Reshaping a helical minibinder against a DUF4377 domain protein

We start with a 75-residue minibinder that lays two helices against its target, a DUF4377 domain-containing protein from Bacteroidota.

Target sequence: MFKRQHIYLLSCLLSALILLNSCEEIVEEILVGCNSYNYPVLVEKQLKDGKVNVFYSDHVWAEIKNDPQDDSDYNYHFNVSDGLPDGMNWFVEGRRVIFEGTPTESGSFGFMVEVWAEVNEEWLYTEDIPELCTEYASEGFTIYIGE

Starting binder: SLKAAVEAAMERDQRKFFFARKRHERQILRGRIKAGGPSPEHERKERRQKALFSMLEAIHQMKMMIYRMMLALLQ

The binder's first helix, rich in arginine and lysine, runs across the target's strands and loops, meeting W116 and the glutamates E114, E118, E131 and E135. Its second helix is largely hydrophobic and follows a helical stretch of the target from H6 to L31.

All the structures here are models, so every effect on binding is a prediction and none is a measurement. Each mutant carries one or more substitutions in the binder and is compared with the incumbent, the best design up to that point.

1. With L56F, computed binding stays about the same. The leucine, on the second helix, rests against the target's E24, V27 and E28, and phenylalanine reaches those same residues. There seems to be room for a ring here, but no reward for supplying one. The starting design remains the incumbent.

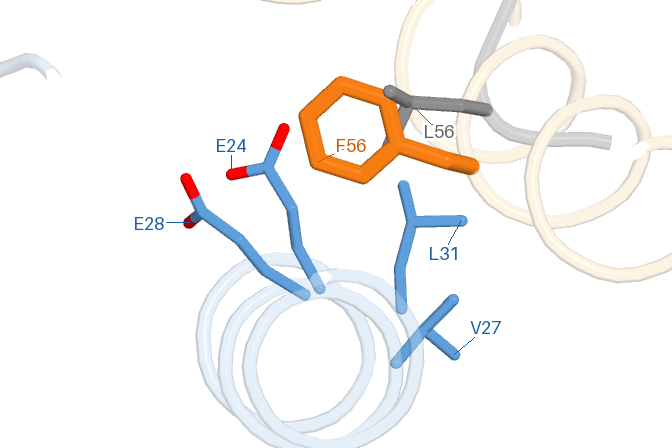
L56F beside the target's E24, V27, E28 and L31, with the old side chain in gray, the new one in orange and target residues in blue. Each close-up shows one of several predicted models, with close polar atoms joined by dashes; the text counts only contacts that most of the models share.

2. The next mutant combines E11A, K22R and Q49N, and computed binding goes up. On the first helix, K22 only grazes the target's E118, whereas arginine, with its longer reach and broad charged tip, lies against it and forms a salt bridge. On the second, N49 settles onto target L31, which glutamine hardly reaches. Position 11 makes no lasting contact either way. Meanwhile, binder R26 trades its bridge to E118 for a hydrogen bond to the backbone of target V119. The new charge pair is a plausible contributor, though we cannot divide the credit. All three substitutions enter the incumbent.

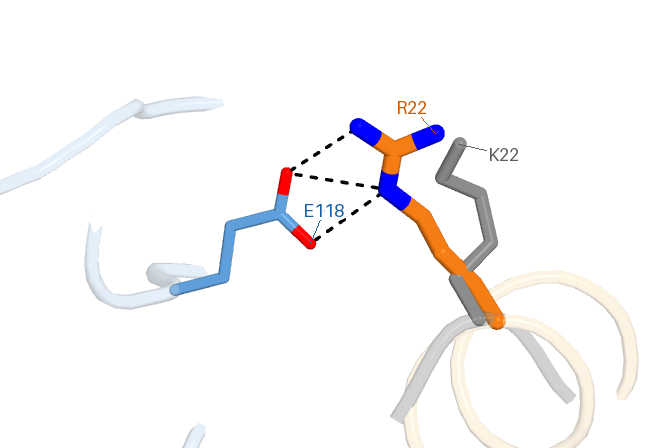
K22R next to the target's E118.

3. R26E, I59V and L73I together send computed binding sharply down. In the incumbent, R26 hydrogen-bonds to the target backbone at V119 and N120 and leans on W123. Glutamate cannot donate those bonds, and it brings a negative charge close to target E135. The shorter V59 keeps target L20 but gives up C23 and E24, while I73 has the same partners as leucine. Charge repulsion and thinner packing may both matter. We keep the incumbent.

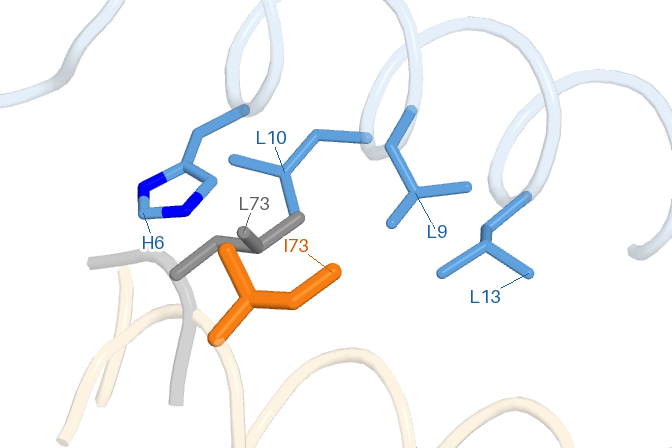
L73I among the target's H6, L9, L10 and L13.

4. For F19E, R26F and I33V, all on the first helix, computed binding goes down. F19 lies on the target's H77 and W116, and glutamate holds neither. F26 finds target L132 but cannot make arginine's backbone bonds, and valine lets go of Y125. The whole binder also shifts, taking its R15 away from target N79, E114 and W116. With so much moving, no single substitution can be blamed, and none is retained.

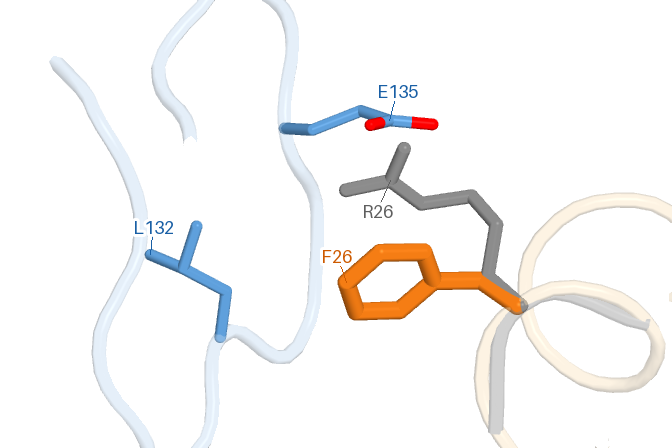
R26F near the target's L132 and E135, with the old binder superimposed on the new pose.

5. Q27F, on its own, lowers computed binding. The glutamine, on the first helix, sits against the target's W123 and hydrogen-bonds to E131. Phenylalanine loses W123 and only brushes E131. A polar amide probably suits this spot because it can pair with the carboxylate, which a phenyl ring cannot do. Glutamine stays.

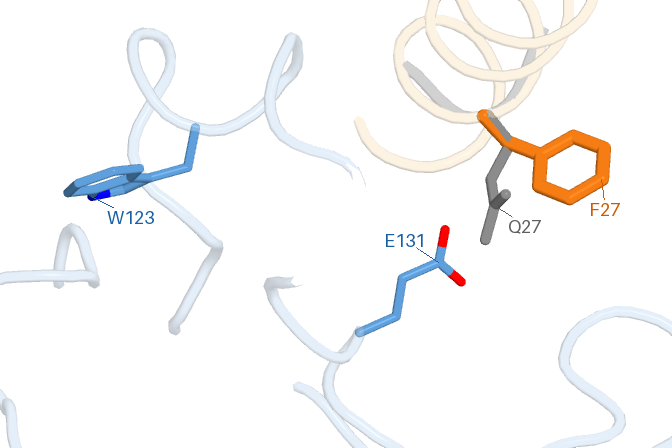
Q27F with the target's W123 and E131.

6. When we come to R22A, computed binding falls. Alanine is short and uncharged, so both the packing and the salt bridge with target E118 disappear. Binder R26 takes over that glutamate, but gives up its bond to the V119 backbone. This single substitution shows that the arginine matters to the prediction, likely because it serves E118 and leaves its neighbor free for other partners. R22 is kept.

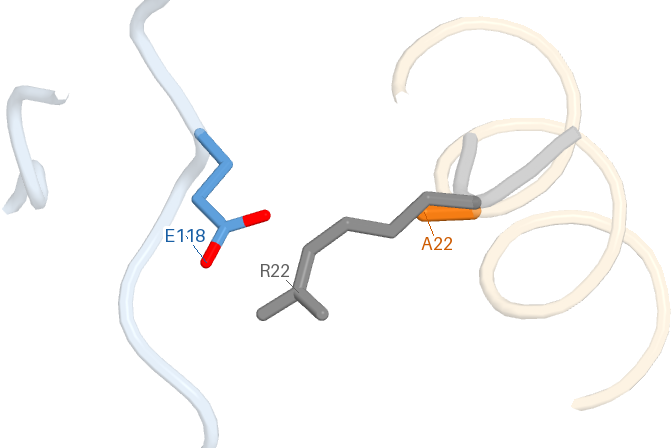
R22A opposite the target's E118.

7. D13T, R26S and L56A produce a large drop in computed binding. D13 is marginal, just skimming target N21, and threonine finds no regular partner. Serine at 26 is too short for arginine's backbone bonds and only grazes target L124. Alanine at 56 leaves a faint touch on V27 where leucine spans the target's E24, V27 and E28. Both helices lose contact at once, which may explain the size of the drop. The incumbent stands.

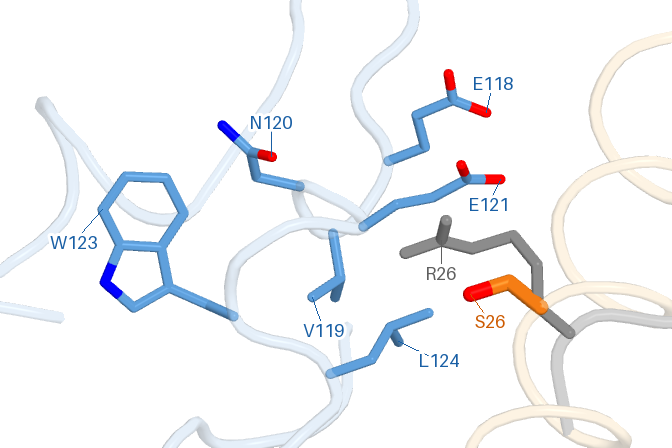
R26S facing the target's E118, V119, N120, E121, W123 and L124.

8. With R15I, F19L and R26N, computed binding goes down. R15 does two jobs, laying its long side chain over the target's N79 and W116 and pairing its charge with E114. Isoleucine does neither. L19 still meets W116 but misses H77, and asparagine at 26 has no stable contact. The first helix seems to lose reach at each of these positions, and we carry none of the three forward.

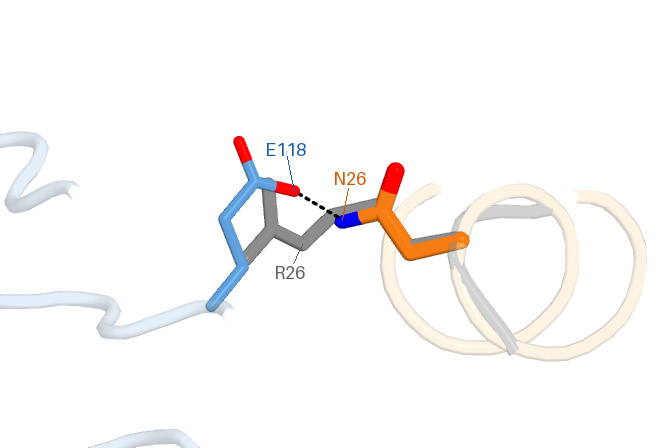
R26N and the target's E118, with the old binder overlaid on the new pose.

9. F53Y adds a hydroxyl on the second helix, and computed binding declines. Phenylalanine has only a glancing contact with target L31 in the incumbent, and tyrosine has no consistent one. Binder D13 also ends up near the like charge of target E24. These small changes do not clearly explain the result. Phenylalanine remains.

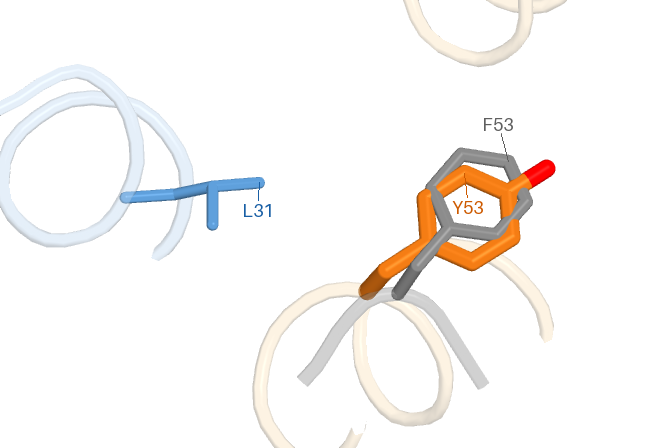
F53Y near the target's L31.

10. Under R22Y, L29M and M70Q, computed binding goes down. Tyrosine cannot form a salt bridge and scarcely reaches target E118, which fits what we saw with alanine. Methionine at 29 loses the leucine's contact with target L124. Q70 still lies on target L10 and L13, but a polar amide is presumably a poorer match for those leucines than methionine. The three effects cannot be separated, and the incumbent is unchanged.

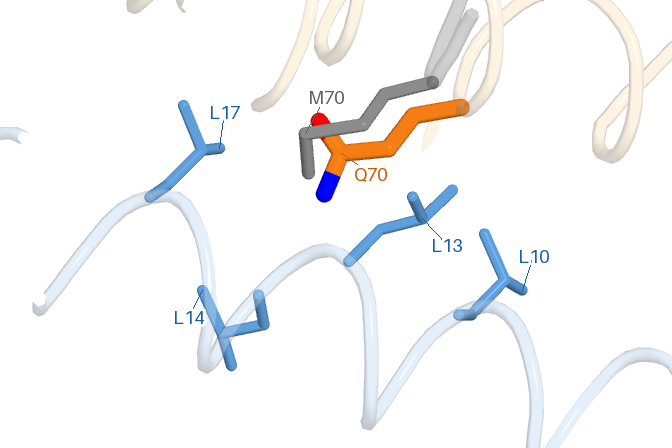
M70Q beside the target's L10, L13, L14 and L17.

11. R23L alone brings computed binding down. This arginine, midway along the first helix, rests on the target's V32, forms salt bridges with E131 and E135, and hydrogen-bonds to the backbone of L132. Leucine touches V32 and C133, but all the polar interactions go, and binder R15, F19 and R22 lose some packing too. Hydrophobic contact apparently cannot replace a charged hydrogen-bond donor in this acidic loop. We keep R23.

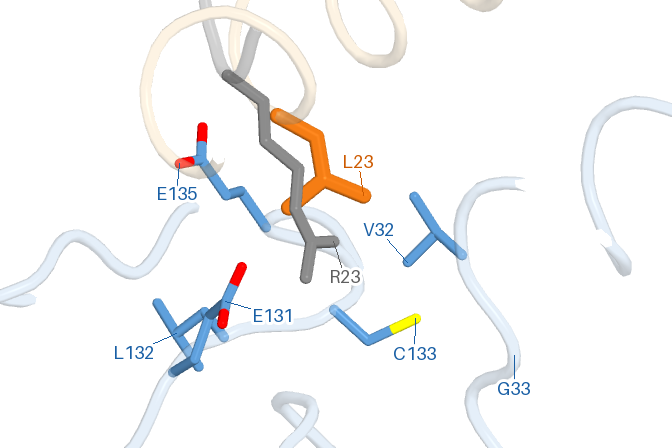
R23L among the target's V32, G33, E131, L132, C133 and E135.

12. The substitution is now R15Q, and computed binding decreases. Glutamine remains on the target's W116 but loses N79 and the salt bridge to E114. Binder R12 picks up a hydrogen bond to target Y136, evidently without making up the difference. As with isoleucine earlier, the likely lesson is that position 15 needs arginine's length and charge, so arginine stays.

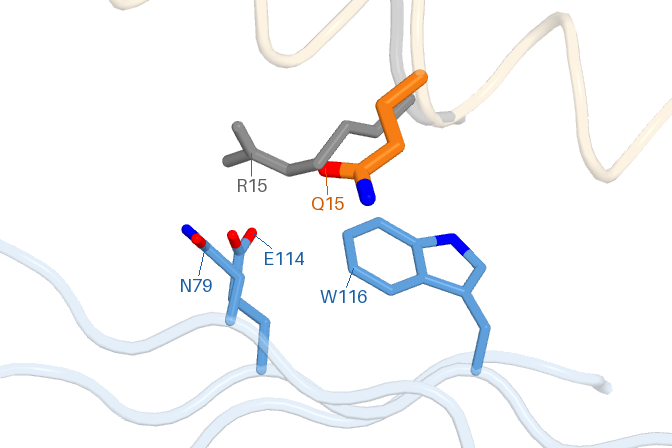
R15Q with the target's N79, E114 and W116.

13. Taken together, R23T, R26V and I33Y reduce computed binding. Threonine at 23 keeps only target V32, abandoning the loop glutamates and the backbone bond. Valine at 26 finds no lasting partner, and tyrosine at 33 loses the isoleucine's contact with target Y125. Removing two arginines from such an acidic surface is a plausible cause, although the tyrosine may contribute. This mutant is set aside.

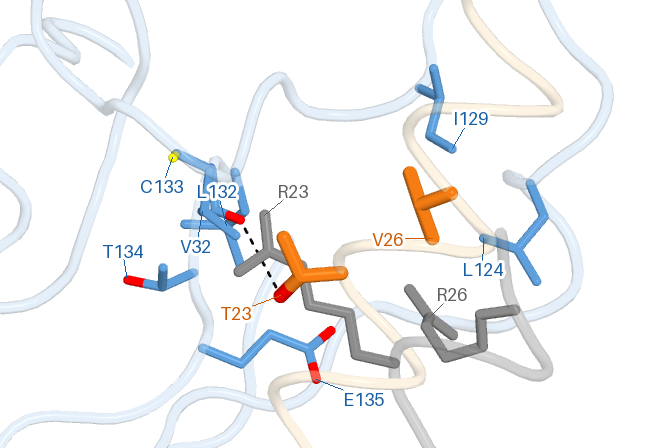
R23T and R26V near the target's V32, L124, I129, L132, C133, T134 and E135.

14. For the combination F19L, R26G and L74T, computed binding goes down. The binder changes position, L19 moves from the target's H77 and W116 over to E135, and binder R15 loses its partners. Glycine at 26 has no side chain to offer and tends to destabilize a helix. At the end of the second helix, threonine barely reaches target F2, where leucine covers F2 and L10. Both mutants that have shifted the pose this way alter 19 and 26, hinting that this pair helps seat the helix. We stay with the incumbent.

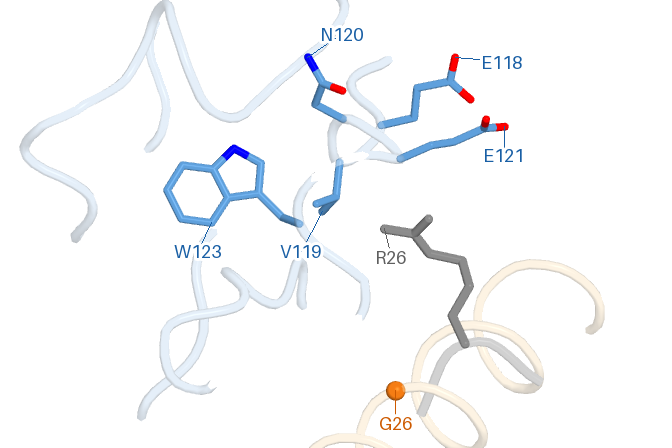
R26G facing the target's E118, V119, N120, E121 and W123.

15. With R12F, computed binding goes up. The arginine, early in the first helix, only brushes the target's E114 and Y136. Phenylalanine lies against both and adds W116, so a flat ring appears to use this aromatic patch better than a flexible, loosely engaged charge. Farther along, binder R26 exchanges its V119 backbone bond for a salt bridge to target E118. Binder D13 sits near target E24 and R22 loses its packing on E118, so those features, also seen in some lower-ranked mutants, need not be decisive. This becomes the incumbent.

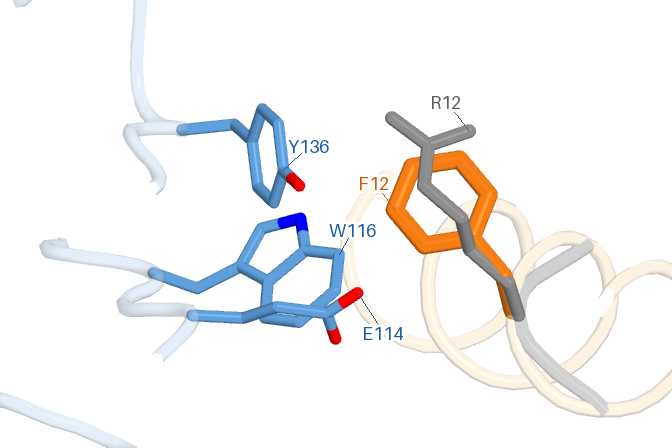
R12F beside the target's E114, W116 and Y136.

16. K63I, Y67L and M69F, all on the second helix, take computed binding steeply down. K63 lays its carbon chain on the target's L17 and L20, while its amino group hydrogen-bonds to N21 and forms a salt bridge with E24. Isoleucine keeps the packing but loses those polar links. L67 still meets target L17, and F69 adds L9 to the contact with L13. The lysine is the leading suspect, though it is not tested alone, and salt bridges from binder K16 and R26 vanish as well. Nothing is carried forward.

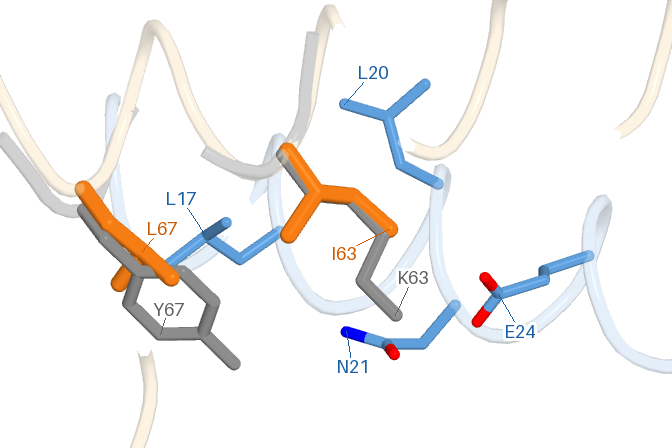
K63I and Y67L along the target's L17, L20, N21 and E24.

17. R30L, K63M and L73I give a large fall in computed binding. R30, on the first helix, hydrogen-bonds to the target backbone at W123 and T126, lies on W123 and L124, and pairs with E127. Leucine manages only a light touch on L124. Methionine at 63 preserves the packing without the bonds to target N21 and E24, and I73 again keeps leucine's partners. Binder R23 also loses its links to target E131 and L132. Missing polar anchors on both helices are the likeliest explanation, and the incumbent holds.

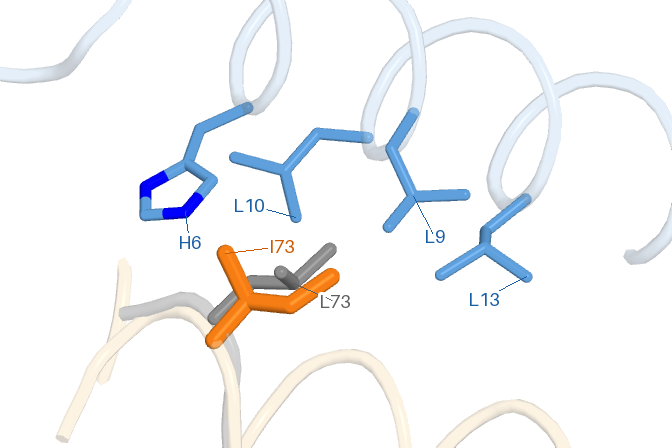
L73I alongside the target's H6, L9, L10 and L13.

18. With Y67T, computed binding goes down. Tyrosine covers the target's L17, which the much smaller threonine hardly reaches, and neighboring binder I66 loses target A16. Threonine also favors helices less, so both reduced coverage and a less settled helix could play a part. Tyrosine is retained.

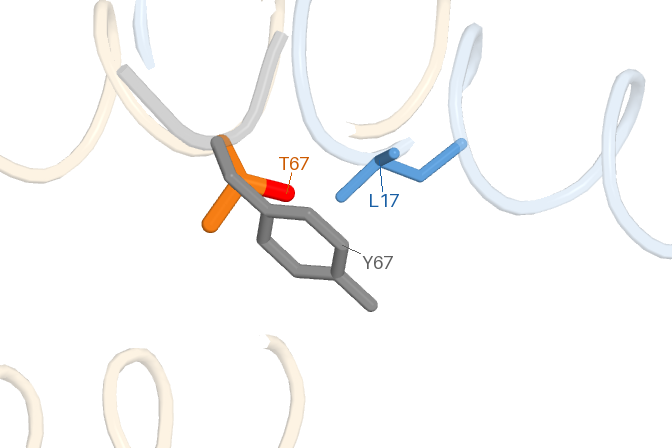
Y67T next to the target's L17.

The best design overall is mutant 15, which carries E11A, R12F, K22R and Q49N. Its computed binding is far above that of the start, and its interface is predicted with confidence.

Final binder: SLKAAVEAAMAFDQRKFFFARRRHERQILRGRIKAGGPSPEHERKERRNKALFSMLEAIHQMKMMIYRMMLALLQ

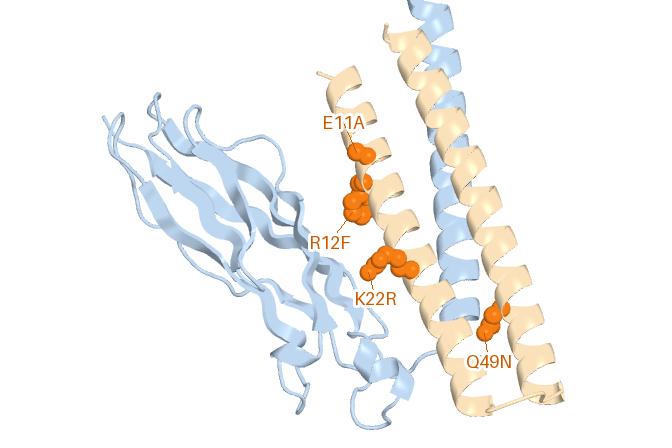
The whole final complex, with the target in pale blue, the binder in pale orange and the side chains that differ from the start as orange spheres.

So what does this target want? On the binder's first helix, the predictions favor aromatic rings at 12 and 19, around the target's W116, and long positive side chains facing its glutamates. Single substitutions support R15 for target E114, R22 for E118, and R23 for E131 and E135, along with a polar Q27 for E131. R26 and R30 also look important, though they change only in company.

On the second helix, the predictions favor substantial hydrophobic side chains along the target's helical stretch: leucine or phenylalanine at 56, a large residue such as tyrosine at 67, and probably the existing I59, M70, L73 and L74. Within that stripe, K63 appears to be a valuable polar anchor for target N21 and E24. The models argue against shortening the packing residues, placing a negative charge toward the acidic loops, or trading a well-paired charge for a hydrophobic group. The one arginine they favor replacing, R12, is loosely engaged and sits beside an aromatic patch.